Designing a nanobody against a Tenacibaculum YcxB-like protein

The target is a YcxB-like protein domain-containing protein from Tenacibaculum.

Target sequence: MEASLKSKKYCIISSERNSYQLDLGHKTIELTFCQLLVLRKKIKYYTSFDKLEKLLNGDNYVLIFLADKSHLLYLDIPHLIELKDLIESIFI

Starting nanobody, numbered sequentially along the chain: QVQLQESGGGLVQAGGSLRLSCAASGNTSSINNMGWYRQAPGKEREFVAGIFDGGPYYADSVKGRFTISRDNAKNTVYLQMNSLKPEDTAVYYCAAIDEDFIVAYWGQGTQVTVSS

The predicted pose of the binder on its target:
Amino acid sequence: MEASLKSKKYCIISSERNSYQLDLGHKTIELTFCQLLVLRKKIKYYTSFDKLEKLLNGDNYVLIFLADKSHLLYLDIPHLIELKDLIESIFI
Amino acid sequence: QVQLQESGGGLVQAGGSLRLSCAASGNTSSINNMGWYRQAPGKEREFVAGIFDGGPYYADSVKGRFTISRDNAKNTVYLQMNSLKPEDTAVYYCAAIDEDFIVAYWGQGTQVTVSS
């Protein structure tokens, strides 16, 4: 059974085998639960006050490797916050 | 401060090739990661290719057609673009990327136009 979690642009679909499918619109990335936890940690890091301030003083974009560096995301602040909210909804 | 200067852009027919260069100058000792981004008219800037932790990474749309390389002695990064398509038409920007994977410096951009 798959459960679908949706936000504005992104969604996550989970399955029974600790597999999560992150749908970014133009591509879908499969993550294990451990890889999802790594992504959550990275998102928390980049959404801390210090890092958001650094992003606002620059070009507002960050590169995030995920799925053991098999995929690379290029996110601005609005998309970074959308992804944070989506991921945190899984852990509530 | 770091300055990035792109070169090698121009007009090419579909199926053709171009090689872009990006030379870094200034205080380059802190610049370990470099990459290429592009922006088509009316679209957001998107990642094309980068060298991170010594390895190359590519956007899916360019894998197999574009090759990124680096000459550390010259502080220069290259983008070999083969099998060009009209969809590759954009301003191509060189970027220096810091240890937090945040773009620290941008080049001025070089226009690449691929005609059918």
């Amino acid at each position: 059974m798959e459960a679908s979690l949706k936000s504005k642009k992104y969604c996550i679909i989970s399955s029974e085998r600790n597999s999560y499918q992150l749908d970014l619109g133009h591509k879908t990335i499969e993550l294990t639960f451990c890889q999802l936890l790594v992504l959550r940690k990275k998102i928390k890091y980049y959404t801390s006050f210090d890092k958001l301030e650094k992003l606002l003083n620059g070009d507002n974009y960050v590169l995030i490797f995920l799925a053991d560096k098999s995929h690379l995301l290029y996110l601005d602040i609005p998309h970074l916050i959308e992804l944070k909210d989506l991921i945190e909804s899984i852990f509530i | 401060q770091v300055q990035l200067q792109e070169s090698g852009g121009g007009l090419v027919q579909a199926g053709g090739s171009l090689r872009l260069s990006c030379a870094a100058s200034g205080n380059t000792s802190s610049i370990n990661n470099m990459g290429w981004y592009r922006q088509a008219p009316g679209k957001e800037r998107e990642f094309v290719a980068g060298i991170f932790d010594g390895g190359p990474y590519y956007a899916d749309s360019v894998k197999g057609r574009f090759t990124i390389s680096r000459d550390n002695a010259k502080n220069t990064v290259y983008l070999q673009m083969n099998s060009l398509k009209p969809e590759d038409t954009a301003v191509y920007y060189c970027a220096a990327i810091d240890e937090d994977f945040i773009v620290a410096y941008w080049g001025q951009g070089t226009q690449v136009t691929v005609s059918s």

All structures and binding outcomes here are computed predictions, untested by experiment.

1. The double mutation I97H/V103P, in CDR3, is favored by the calculation. Binder I97 rests against target L63, which the more polar histidine only grazes. V103 brushes target D59 and Y61, and proline keeps just the light touch on Y61. The new contacts appear in the binder's framework: E44 hydrogen-bonds to target Y61, R45 forms a salt bridge with target D59, and F47 settles against target L63 while binder F101 loses its packing there. The altered loop may seat the framework better, though neither mutation can be credited alone. This variant becomes the working design.

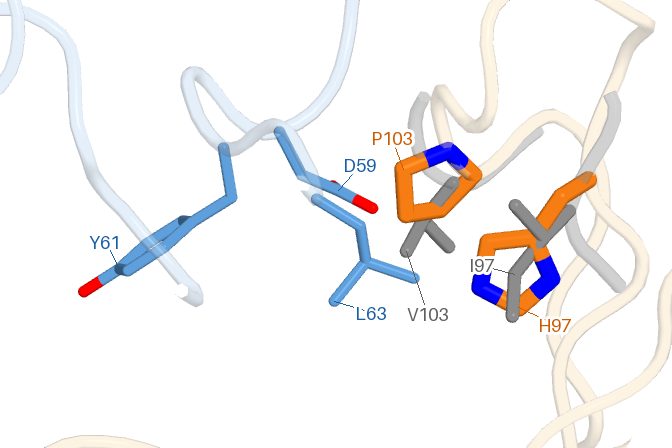
I97H/V103P beside target D59, Y61 and L63, with old side chains in gray, new ones in orange and target residues in blue. Here and below, any dashes link polar atoms that lie close in one sampled model; the text goes by what most predictions agree on, which may be fewer bonds.

2. H97W/D98G, also in CDR3, brings a large predicted loss. Binder H97 lies lightly against target L63, and D98 forms a salt bridge with K54 on a target helix. Glycine removes that charge and may loosen the loop, while tryptophan may crowd the interface. The variant cannot be placed reliably on the target, so these explanations are inferences from the old contacts.

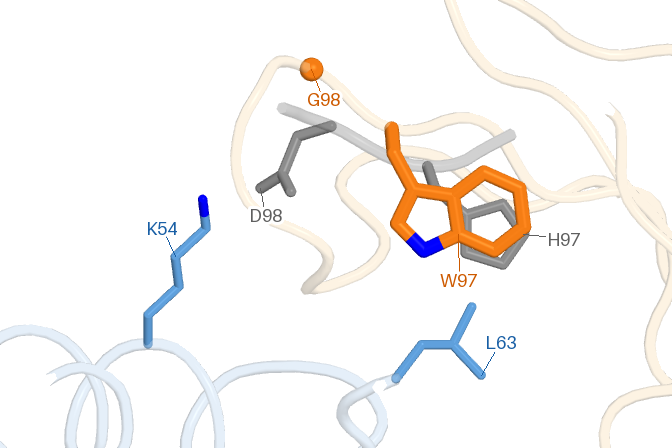
H97W/D98G with target K54 and L63.

3. With D100E/I102L in CDR3, predicted affinity decreases sharply. In the working design, D100 lies against target Y45 and hydrogen-bonds to it, makes a backbone hydrogen bond with target Y46, and pairs with target K51. Binder I102 leans on target K54 and L55. Both mutations preserve chemical character, yet no dependable binding mode emerges, which suggests that length or branching matters at one or both positions.

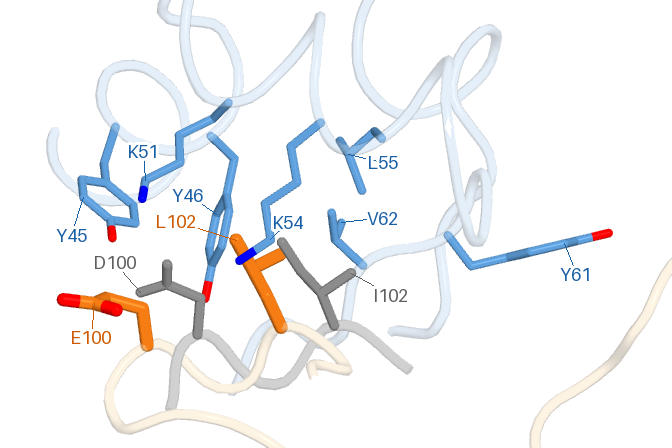
D100E/I102L among target Y45, Y46, K51, K54 and L55.

4. The CDR3 pair I102D/P103I is predicted to be severely damaging. Aspartate puts a charge where isoleucine makes nonpolar contact with target K54 and L55, and burying a charge beside a leucine is usually costly. Binder P103 hardly reaches target Y61, but replacing it removes a backbone restraint. Either effect could explain why the modelled complex becomes uncertain.

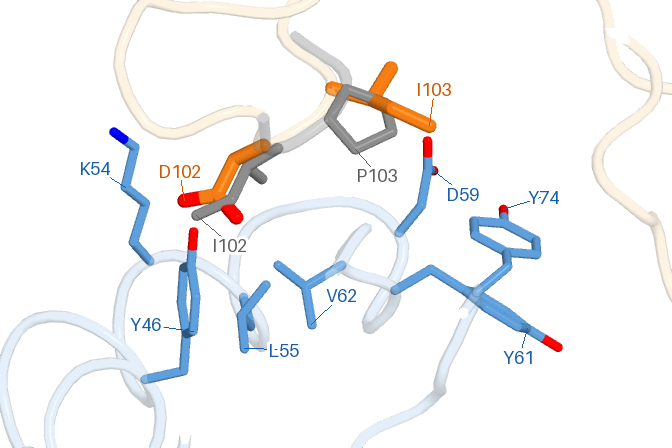
I102D/P103I overlaid on the working design's pose, near target K54, L55, Y61 and V62.

5. F101Y/I102H, at adjacent CDR3 positions, is strongly disfavored by the calculation. Binder F101 meets a target strand, hydrogen-bonding main chain to main chain with L63 and laying its ring against F65. Tyrosine adds a hydroxyl to that ring, and histidine brings polar atoms to the contact with target K54 and L55. Added polarity at these hydrophobic contacts is a plausible cause, though the new arrangement is too uncertain to check.

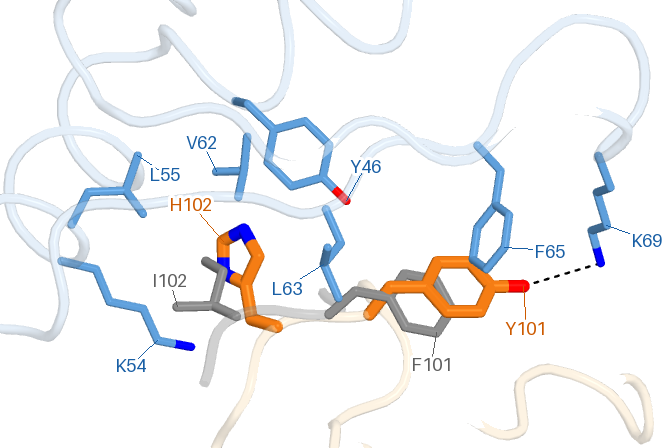
F101Y/I102H with target K54, L55, L63 and F65.

6. The single CDR2 mutation F52G is predicted to weaken binding greatly. Binder F52 covers target L63 and F65, two hydrophobic side chains on the same face of a strand. Glycine has no side chain to do this and makes the backbone more flexible. With this change alone the nanobody loses its well-defined placement, so position 52 appears important.

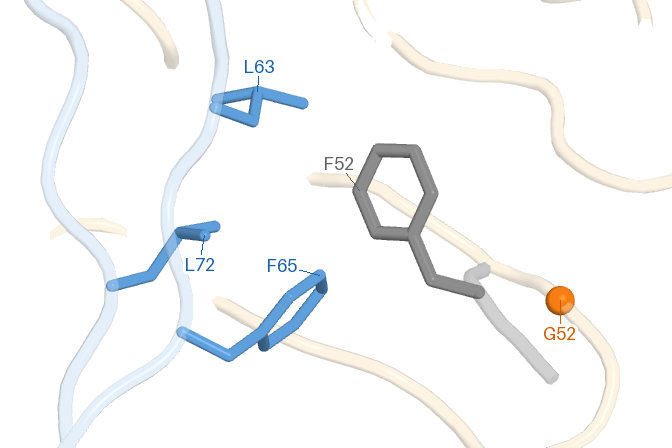
F52G superimposed on the working design's pose, facing target L63, F65 and L72.

7. F52I/D100W, spanning CDR2 and CDR3, gives a steep predicted loss. Isoleucine remains hydrophobic opposite target L63 and F65, although it branches close to the backbone. Tryptophan is far bulkier than aspartate and cannot reproduce its salt bridge to target K51. No trustworthy complex results, and the round does not show whether I52 alone would be tolerated.

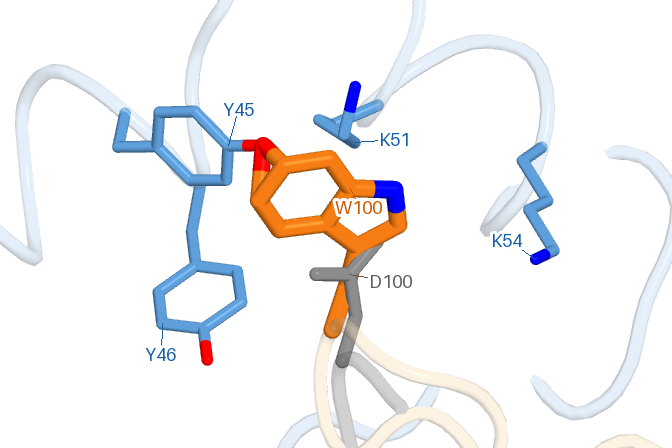
D100W beside target Y45, Y46, K51 and K54.

8. Predicted affinity decreases greatly with D98W/F101I in CDR3. The first mutation removes the acid that pairs with target K54. The second replaces the flat ring against target F65 with a β-branched side chain, which might also disturb the neighboring backbone hydrogen bond to target L63. The variant's orientation is unresolved, and the two effects cannot be separated.

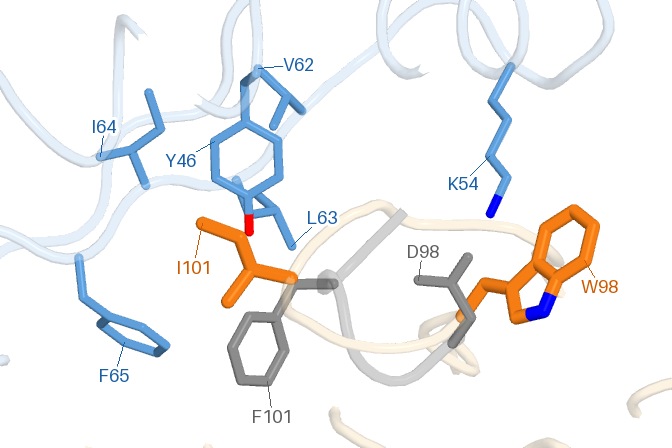
D98W/F101I with target K54, V62, L63 and F65.

9. The calculation heavily disfavors F52P in CDR2. Proline is nonpolar, but its small ring probably cannot span target L63 and F65 as phenylalanine does, and it may distort the local backbone. As with glycine, the model finds no convincing way to bind. Both results suggest that this position needs a side chain with some reach.

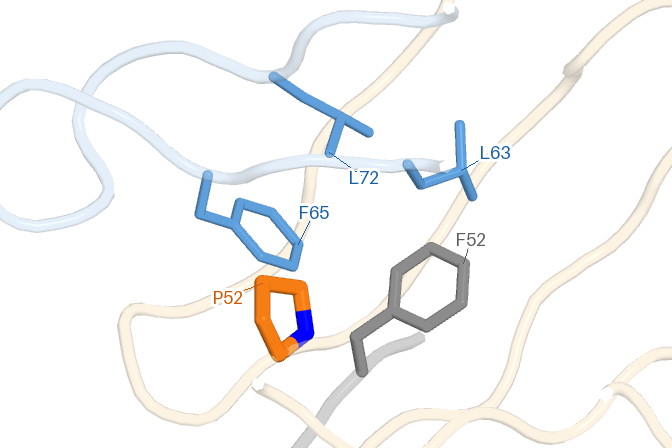
F52P opposite target L63, F65 and L72.

10. D53E/Y57W, both in CDR2, is predicted to be highly damaging. Binder D53 forms a salt bridge with K69 in a target loop, and binder Y57 lies against target F65 and K69. The mutations keep an acid and an aromatic ring but enlarge both. The site may have little room to spare, although the new contacts cannot be read with confidence.

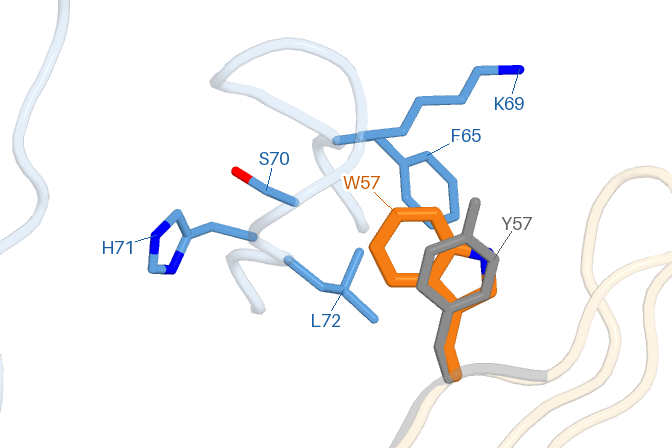
Y57W near target F65, K69 and L72.

11. A major predicted loss follows D100K/P103T in CDR3. Lysine reverses the charge of the residue that pairs with target K51, so repulsion from K51 and nearby K54 is a likely contributor. Threonine also gives up the rigidity of proline near target Y61. The prediction no longer settles on a credible complex.

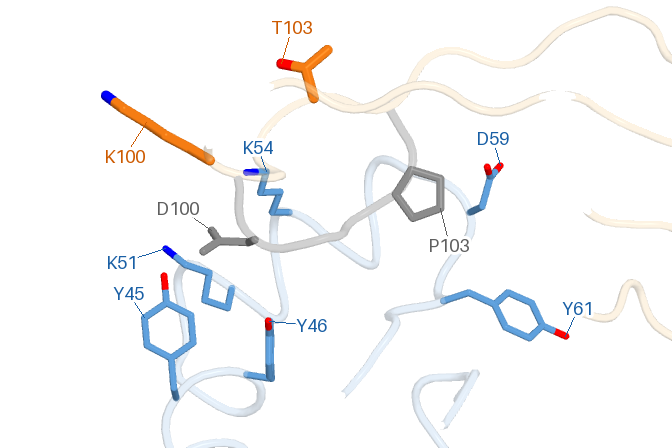
D100K/P103T laid over the working design's pose, with target Y45, K51, K54 and Y61.

12. The CDR3 combination H97Y/F101V is predicted to weaken binding drastically. Tyrosine adds bulk where histidine just reaches target L63, while valine may be too short to meet target F65 as phenylalanine does. Like the isoleucine of round 8, valine is β-branched. Both come with a second mutation and without a reliable structure, so the case against that shape is only suggestive.

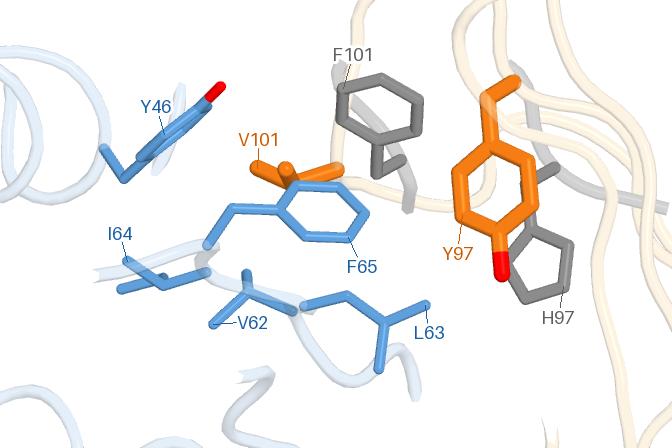
H97Y/F101V alongside target V62, L63 and F65.

13. For D53Q/I102E, in CDR2 and CDR3, predicted affinity decreases steeply. Glutamine removes the charge that pairs with target K69, and glutamate replaces the hydrophobic contact with target K54 and L55. An acid near K54 might look attractive, but a lysine also offers a nonpolar stem, which may be what I102 uses. The binding geometry is too doubtful to confirm this.

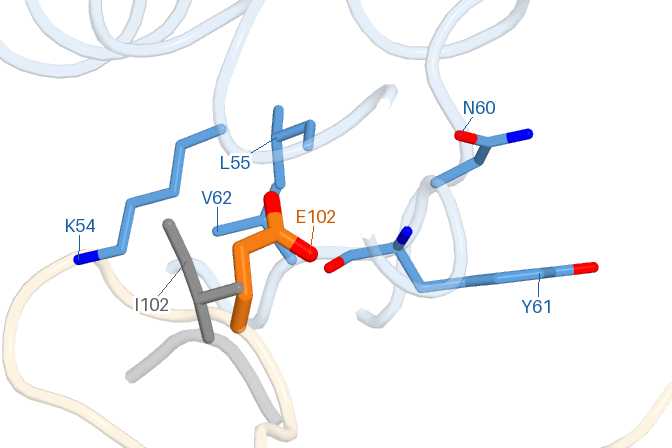
I102E mapped onto the working design's pose, near target K54, L55 and V62.

14. D53Q/D98Q, in the same two loops, is strongly disfavored by the calculation. The binder's aspartates form salt bridges with target K69 and K54, respectively. Glutamine can hydrogen-bond but is neutral and longer, and the variant has no clear docking position. At least one of these charge pairs probably helps to hold the complex together.

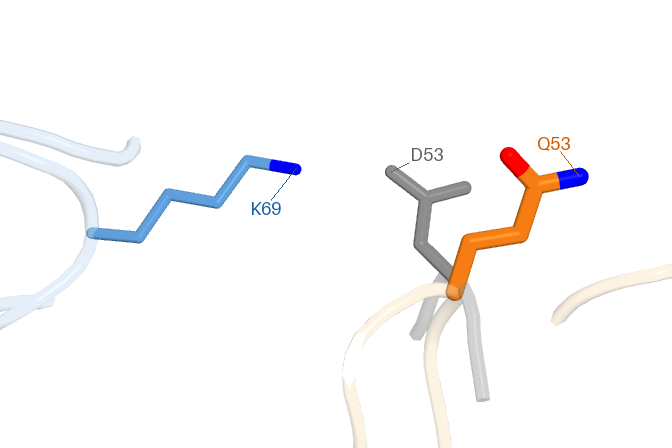
D53Q overlaid on the working design's pose, beside target K69.

15. Y57M in CDR2 gives a predicted loss, though a less severe one. Tyrosine lies against target F65 and K69, whereas methionine keeps F65 and trades K69 for L72. Binder H97 also gains firmer contact with target L63, without making up the difference. The broad ring may support the target's lysine better than a flexible chain can. The working design still carries only I97H/V103P.

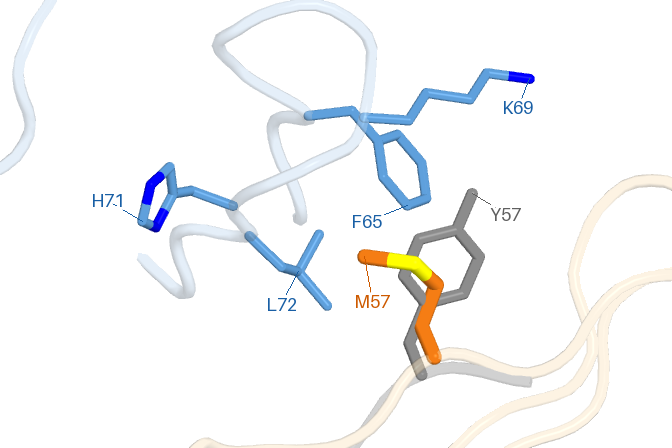
Y57M with target F65, K69, H71 and L72.

16. F52L in CDR2 is predicted to strengthen binding. Leucine keeps the contacts with target L63 and F65, and binder H97 and F101 now both nestle against L63 as well. A somewhat smaller hydrophobic residue may let CDR3 close in while still covering the patch, as glycine and proline presumably cannot. The similarly sized isoleucine of round 7 comes with D100W, so it offers no clean comparison. F52L joins the working design.

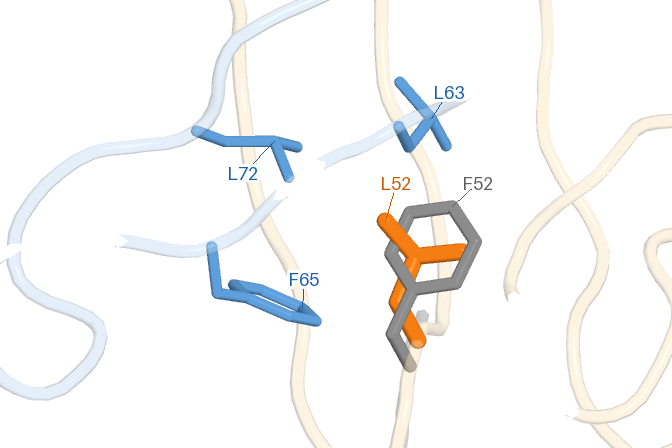
F52L facing target L63, F65 and L72.

17. The calculation disfavors D98F/D100P in CDR3. Phenylalanine lies against target K54 and N57 in place of the salt bridge to K54. Proline makes no lasting contact, giving up the links from D100 to target Y45, Y46, K51 and K54. The nanobody shifts: its E99 hydrogen-bonds to target Y45 and rests on K51, its F47 exchanges target Y74 for F65, and its L52 comes away from target L63 and F65. The aspartates may therefore help align the whole binding face, and both stay in the working design.

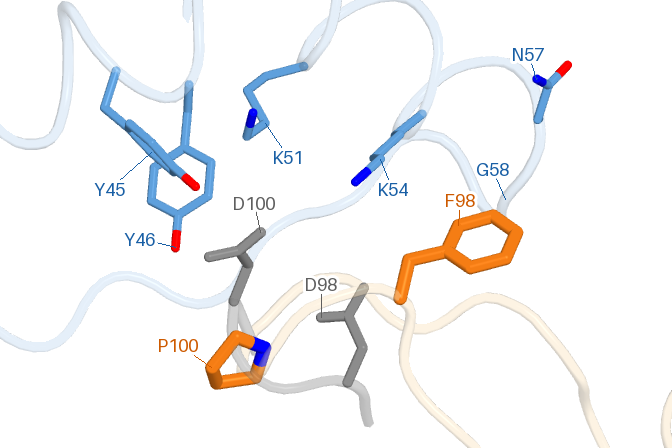
D98F/D100P among target Y45, Y46, K51, K54 and N57.

18. F101L/A104K in CDR3 is predicted to be advantageous. Leucine preserves the backbone hydrogen bond with target L63 and the packing against L63 and F65, so those contacts do not require an aromatic ring. Neither alanine nor lysine at binder position 104 touches the target consistently. The contacts do not explain the gain, and neither mutation is tested alone. Both enter the working design.

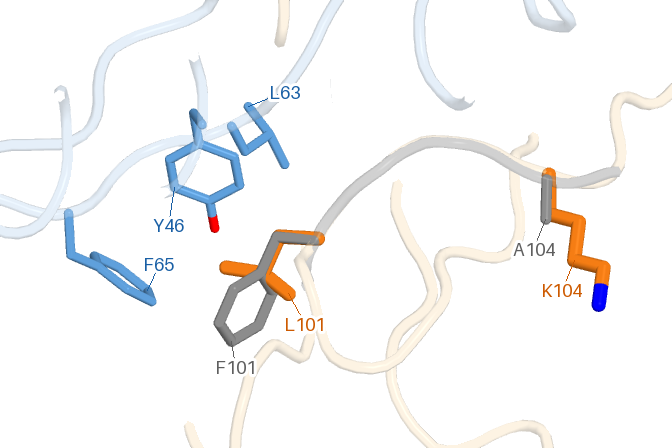
F101L/A104K with target Y46, L63 and F65.

The best design overall carries F52L/I97H/F101L/V103P/A104K. It shows a large predicted gain over the starting nanobody, and its interface is modelled with moderate confidence.

Final sequence: QVQLQESGGGLVQAGGSLRLSCAASGNTSSINNMGWYRQAPGKEREFVAGILDGGPYYADSVKGRFTISRDNAKNTVYLQMNSLKPEDTAVYYCAAHDEDLIPKYWGQGTQVTVSS

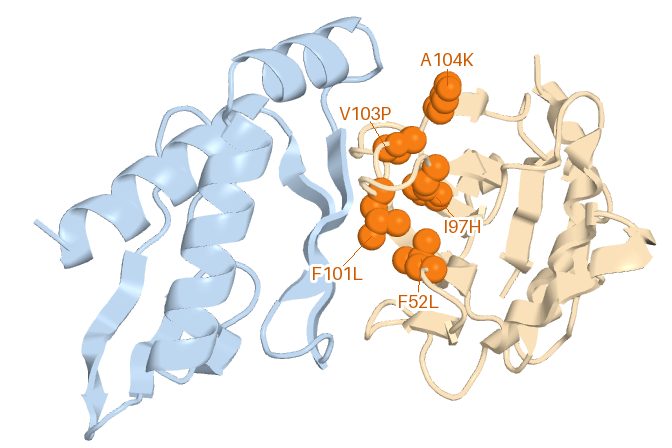
The whole final complex, with the target in pale blue, the binder in pale orange and the side chains that differ from the start as orange spheres.

Against this target, the predictions favor close hydrophobic cover of the strand residues L63, F65 and L72. Binder F47, L52, Y57 and L101 supply it, with H97 also against L63. Leucine is preferred to phenylalanine at position 52, and tyrosine to methionine at 57. At 101, either leucine or phenylalanine supports the backbone hydrogen bond to target L63. At 102, isoleucine fits against target K54, L55 and V62.

Around this core, the predictions favor short acidic side chains facing the target's lysines: binder D53 with K69, D98 with K54, and D100 with K51 and K54, along with its hydrogen bonds to target Y45 and Y46. The binder's framework also takes part, although no round mutates it. Its Y37 and R45 meet target Y74, its R45 and W106 meet target D59, and its D60 pairs with target K27.

The clearest changes to avoid are glycine and proline at binder position 52. The predictions also disfavor every variant that replaces D53, D98, D100 or I102, even with a similar residue. Those mutations all come in pairs, so the evidence supports keeping these residues as a group without showing how much each one contributes.